The target is phosphoribosyl-AMP cyclohydrolase, an enzyme of histidine biosynthesis, from an unclassified member of the Halobacteriales. The site is an exposed loop, the strands beside it and a stretch near the C-terminus, and the binder is a helical miniprotein of 64 residues.

Target sequence: MSEADAAVNVQFDAQGLVPVVAQDTDTEEVLMLAYANREAISRTAETGFAHYYSRSREAVWRKGETSGHVQRVGEIRIDCDGDAILYTVSQAGGACHTGYKTCFYRTVEGVESAEDIESAGSADGIGEEIGTTEDGSTAGTGTSADTDGTDEDGSGTDGGNGIKRTDTDATALTVATRVVDDRVFDPEAVYE

Starting binder: MTEEEKRALMIRARELRRFLIAIDEGGLAASPEERAEASTEFSEIMWELRGQPEEEVYSFLRSN

Every structure and effect described here is a computed prediction, and none has been checked by experiment.

The binder's second helix lies along the target loop running from G64 to V70 and reaches target F49, R62, R72, S90 and A92. Its third helix meets the same loop and the target's C-terminal stretch around D186. Each mutant is built on the best design so far and compared with it.

We begin with R35A in the second helix, where the arginine forms a salt bridge with target E65. The substitution is predicted to destabilize the complex. The model no longer places the binder with confidence, so there are no new contacts to read. Alanine has neither the reach nor the charge to pair with E65, which is the likely cause.

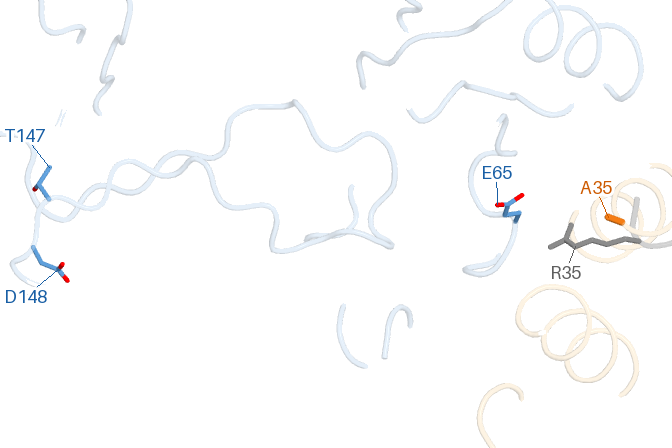
Binder R35A beside target E65, T147 and D148, with the old side chain in gray, the new one in orange and target residues in blue. These views use one predicted model apiece and draw its polar contacts as dashes; some don't hold up in repeat predictions, and the text doesn't count them.

E55K reverses a charge in the third helix, where the glutamate sits close to another acid, target D186. This mutant is expected to bind about as avidly as the starting design, which we keep. The lysine only grazes target D186 and A189. Relieving a repulsion ought to help, but no salt bridge takes its place, and exposed charges may be too well screened by water to matter much here.

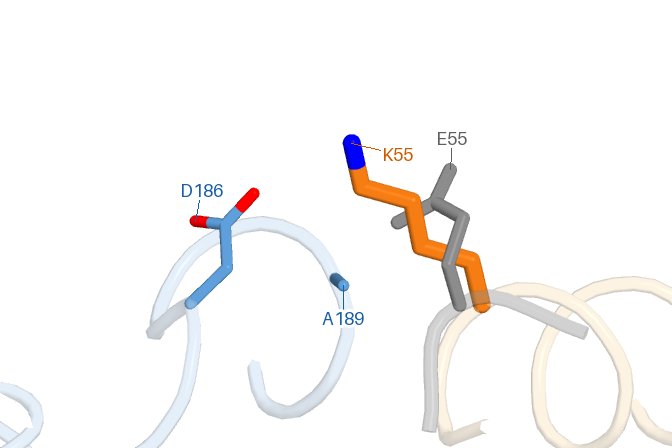
Binder E55K with target D186 and A189.

Also in the third helix, Y58H replaces a tyrosine that hydrogen-bonds to the backbone of target S67 and rests against S67 and V190. Modelled binding holds steady, and the tyrosine stays. Histidine makes the same contacts, while binder E54 picks up one with target V190. Either polar ring seems able to do this job.

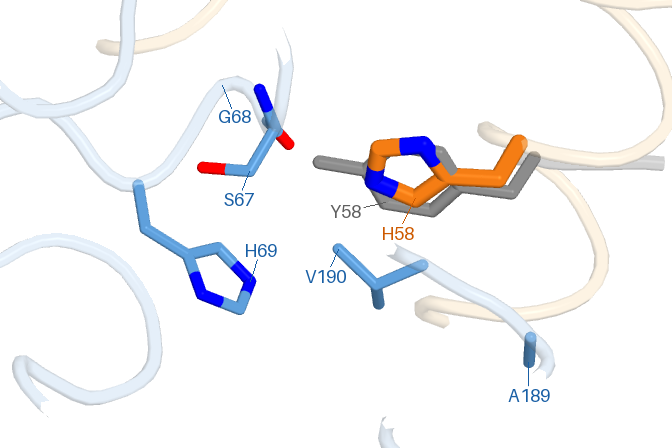
Binder Y58H among target S67, G68, H69, A189 and V190.

S39N and S43F together alter two serines of the second helix. Both hydrogen-bond to target R62; S39 also bonds to target E65, and S43 lies against target F49. Predicted affinity goes down, and the binder's position becomes uncertain. Small hydroxyl side chains probably suit this close approach, where larger ones could crowd R62, though we cannot say which substitution is responsible.

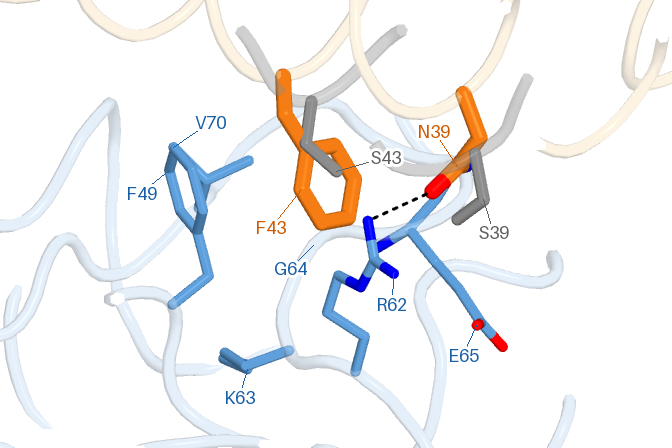
Binder S39N and S43F near target F49, R62, G64, E65 and V70.

The next mutant combines F42K with E44M. Binder F42 leans on target E65 and T66 in the loop, and E44 lies against target F49. The pair destabilizes the modelled complex, leaving no reliable binding mode. One might expect lysine to suit E65 and methionine to suit F49, but losing the flat ring against the loop, or the acid near target R72, may cost more.

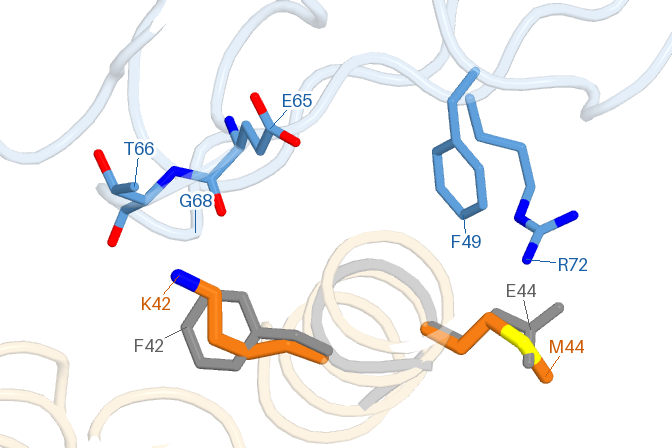
Binder F42K and E44M, laid onto the earlier design's pose, with target F49, E65, T66, G68 and R72.

M46E and E54S change one residue in each contacting helix. The methionine covers target G68, and the glutamate lies against target H69 and hydrogen-bonds to it. This binder should bind less avidly than the starting design, according to the model, which cannot settle on a placement. A glycine offers mostly backbone, a poor place to bury a carboxylate, and serine may be too short to reach H69. Either could explain the loss.

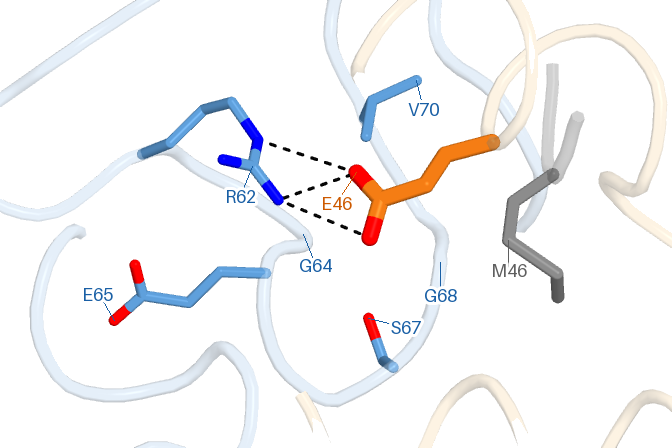
Binder M46E with target R62, G64, E65, S67, G68 and V70.

R35P returns to the arginine that pairs with target E65. Binding drops in the prediction, and the docking is again unreliable. Proline gives up the salt bridge just as alanine does, and its lack of a backbone NH may also disturb the helix.

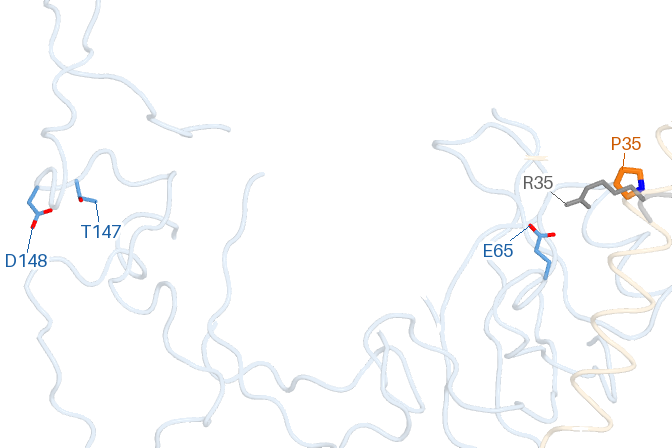
Binder R35P near target E65, T147 and D148.

E44M now comes with M46H, changing the residues that touch target F49 and G68, respectively. Computed affinity goes down, with no dependable geometry to inspect. Histidine is stiffer and more polar than methionine and may fit the loop less well. However, E44M has now appeared in two weakened mutants and could be contributing to both.

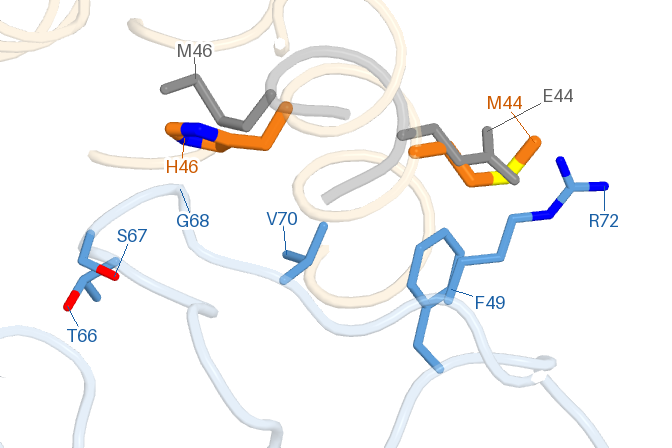
Binder E44M and M46H with target F49, T66, S67, G68, V70 and R72.

D24E lengthens an acid in the first helix that has no steady contact with the target. It is predicted to stabilize the complex, and this mutant becomes the best design so far. The glutamate has no steady partner either, so the contacts do not explain the gain. Glutamate is generally more comfortable in a helix than aspartate, and the effect may lie within the binder itself.

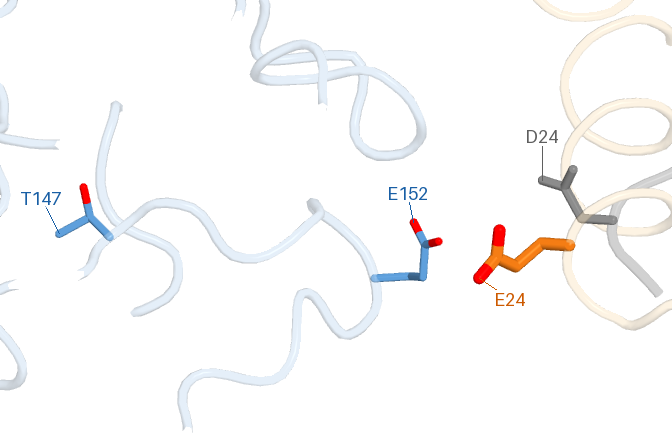
Binder D24E with target T147 and E152.

With E24 carried forward, we come to F42H and E54L. In this background the phenylalanine touches target E65, T66 and G68, and the glutamate hydrogen-bonds to target H69. The mutant is expected to bind less avidly than the best design so far, and its placement is uncertain. Histidine may be too small and polar to stand in for phenylalanine, but leucine also gives up a hydrogen bond, and the two effects cannot be separated.

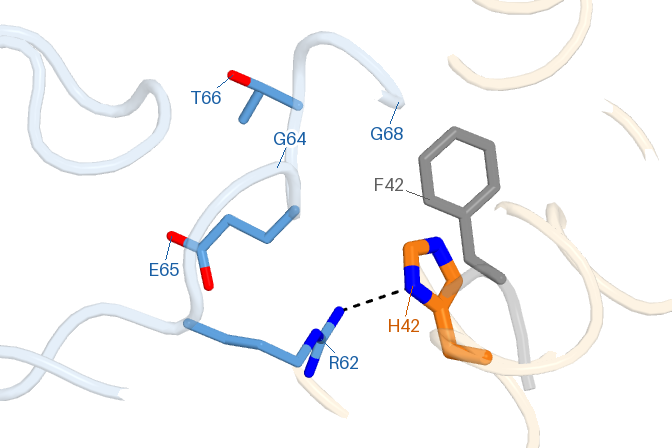
Binder F42H against target R62, G64, E65, T66 and G68.

T40N replaces a second-helix threonine that hydrogen-bonds to target R62. Binding holds steady in the model, so the substitution is not adopted here. Asparagine makes a hydrogen bond to the same arginine, which suggests that either small polar side chain will serve.

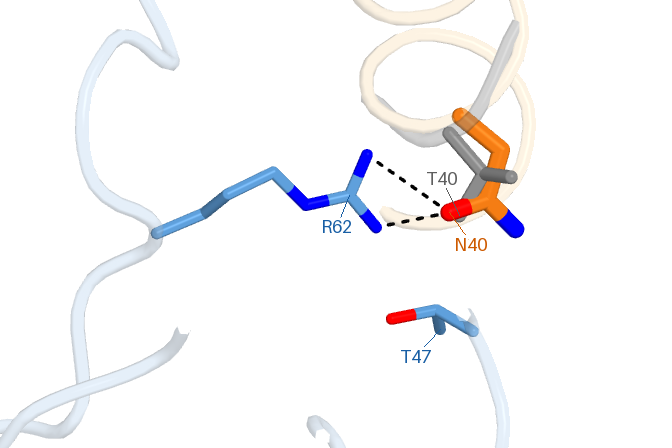
Binder T40N with target T47 and R62.

F42Q and E44D exchange the ring on the target's E65, T66 and G68 for an amide and shorten the acid beside target F49. Predicted affinity falls steeply, and no convincing arrangement remains. Every mutant lacking F42 has fared worse, consistent with the loop needing a broad nonpolar face. Each carries a second substitution, though, and here aspartate could cost both reach and helix stability.

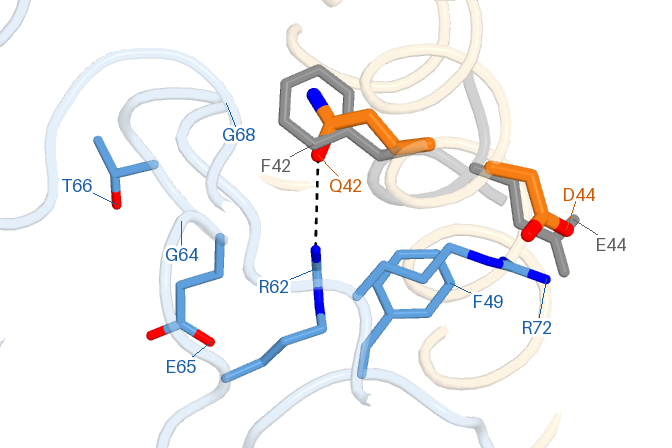
Binder F42Q and E44D with target F49, R62, G64, E65, T66, G68 and R72.

E24A and R35Q remove two charges. E24 has no steady target partner, while R35 holds its salt bridge to target E65 despite lying near the like-charged target R57. The computed complex is strongly destabilized, and the binder has no well-defined position. The lost salt bridge is the natural suspect given the earlier substitutions at 35, although E24A may share the blame.

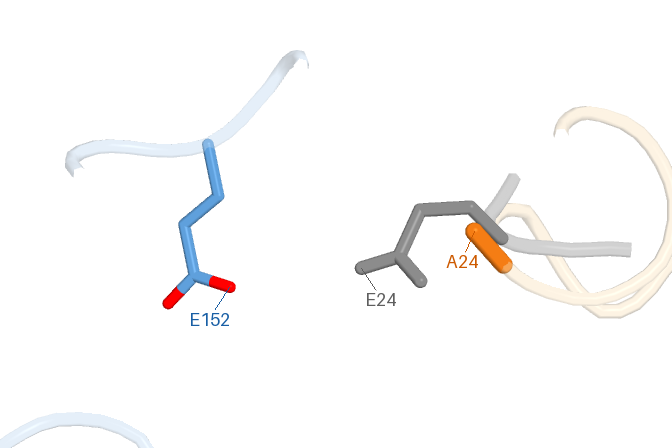
Binder E24A with target E152.

R35S changes that same arginine, between target E65 and R57, while leaving E24 alone. The model expects this binder to bind far less avidly than the best design so far and cannot dock it reliably. Changing position 35 is therefore enough for a large predicted loss. The pairing with E65 apparently outweighs any repulsion from R57, and a short hydroxyl cannot replace it.

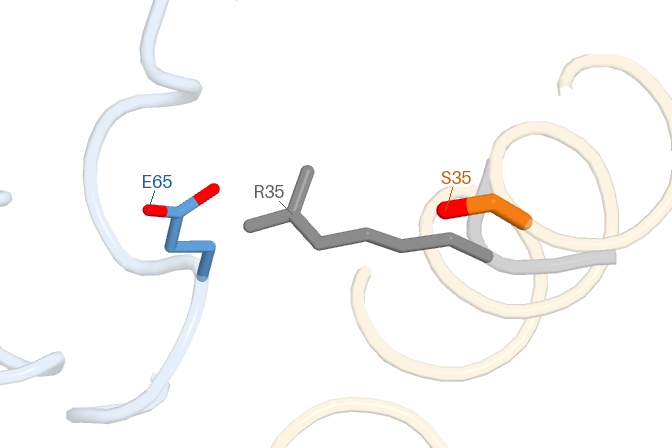
Binder R35S with target E65.

W47Y trims the large ring in the second helix that spreads over target V70, R72, S90 and A92. Modelled binding rises, and Y47 joins E24 in the best design so far. Tyrosine keeps the contacts with R72 and S90 but loses the others, and binder E54 settles against target H69. The smaller ring may suit this partly polar surface and let the helix seat better, though the contacts alone do not establish that.

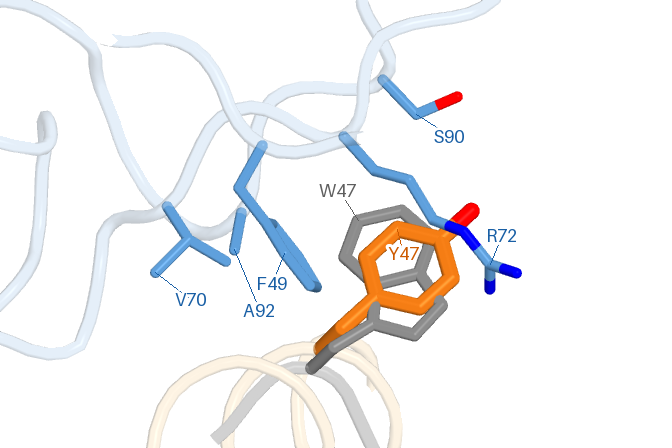
Binder W47Y over target F49, V70, R72, S90 and A92.

E54I puts a branched hydrocarbon in place of the third-helix glutamate that touches and hydrogen-bonds to target H69. Affinity is predicted to go up, and I54 is carried forward. The isoleucine nestles against target G93, V184 and F185. Binder E55 now touches target F185 and bonds to the backbone of D186, and binder I21 reaches target T66. In exchange, binder T40 and Y58 lose their hydrogen bonds to target R62 and S67, and binder S39 no longer rests on target E65.

Covering that nonpolar patch probably repays the lost polar contacts. Leucine at 54 belonged to a weaker mutant, but it came with F42H and in an earlier background, so we cannot tell whether isoleucine's particular shape matters.

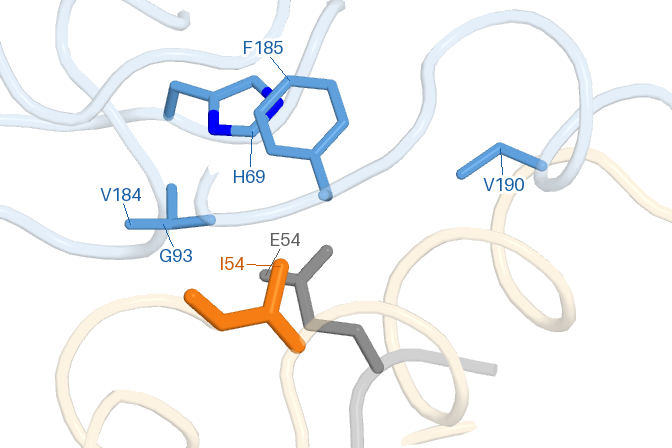
Binder E54I with target H69, G93, V184, F185 and V190.

E24Q neutralizes the first-helix glutamate, which still has no steady target contact. The predicted stability of the complex is essentially unchanged, and we keep E24. Glutamine adds a hydrogen bond to the backbone of target A145 without evident benefit. This suggests that the earlier gain at 24 owes more to length or helix preference than to charge.

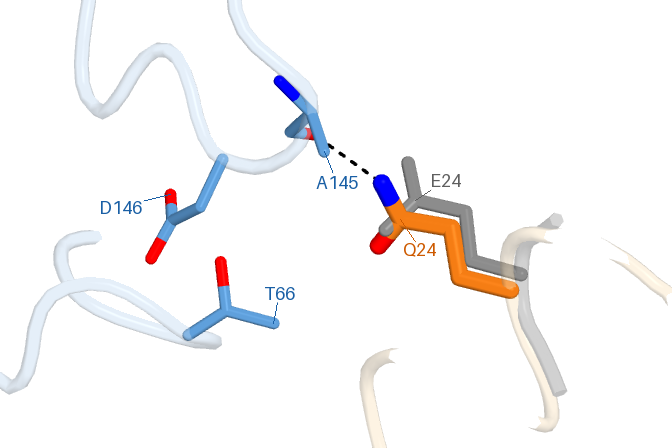
Binder E24Q with target T66, A145 and D146.

T40N and E55K now return together in the altered interface. Here T40 only brushes target R62, while E55 touches target F185 and bonds to the backbone of D186. The mutant is expected to bind more avidly than the best design so far, and both substitutions are kept. N40 restores a hydrogen bond to target R62, K55 just skims target V184, and binder E44 gains a salt bridge with target R72. Binder I54 loses target F185, and the binder's own R62 loses target V190 and Y191.

Firmer polar contacts along the second helix may account for the gain. Each substitution was neutral alone in an earlier background, so neither can take the credit, and their value may depend on each other or on the intervening changes.

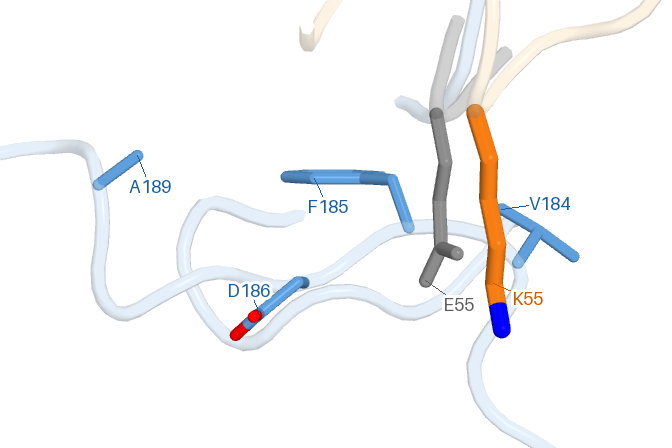
Binder E55K with target V184, F185, D186 and A189.

This is the best design overall, carrying D24E, T40N, W47Y, E54I and E55K. It is predicted to bind far better than the starting design, with a confidently modelled interface.

Final binder: MTEEEKRALMIRARELRRFLIAIEEGGLAASPEERAEASNEFSEIMYELRGQPIKEVYSFLRSN

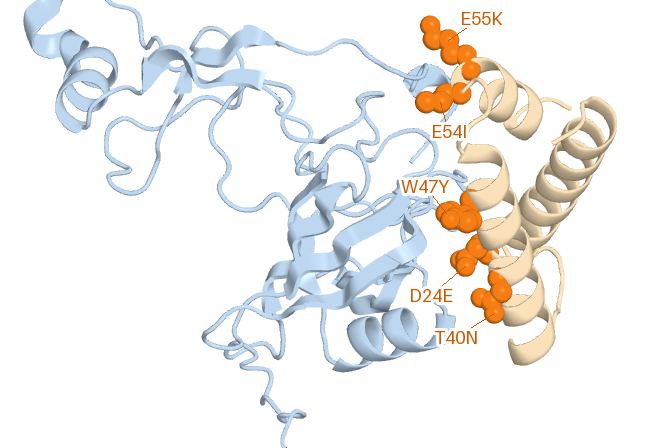
The whole final complex, with the target in pale blue, the binder in pale orange and side chains that differ from the start as orange spheres.

For this target, the predictions most clearly favor keeping binder R35 paired with target E65, and they disfavor short or uncharged replacements. They also favor small polar residues at binder 39, 40 and 43 around target R62, nonpolar F42 and M46 against the target loop, and E44 within reach of target R72. The case for keeping 39, 42, 43, 44 and 46 rests on double mutants, but bulk at the serines and polar or charged groups at 42 and 46 look best avoided.

Further along, the predictions prefer tyrosine to tryptophan at binder 47, over target F49, R72 and S90, and isoleucine to glutamate at 54, against target G93 and V184. A polar ring at 58 suits the loop backbone, and lysine at 55 is favored only in the later design alongside N40. Position 24 does better with glutamate than with aspartate and tolerates glutamine, so it seems to call for a helix-friendly side chain more than a particular target contact.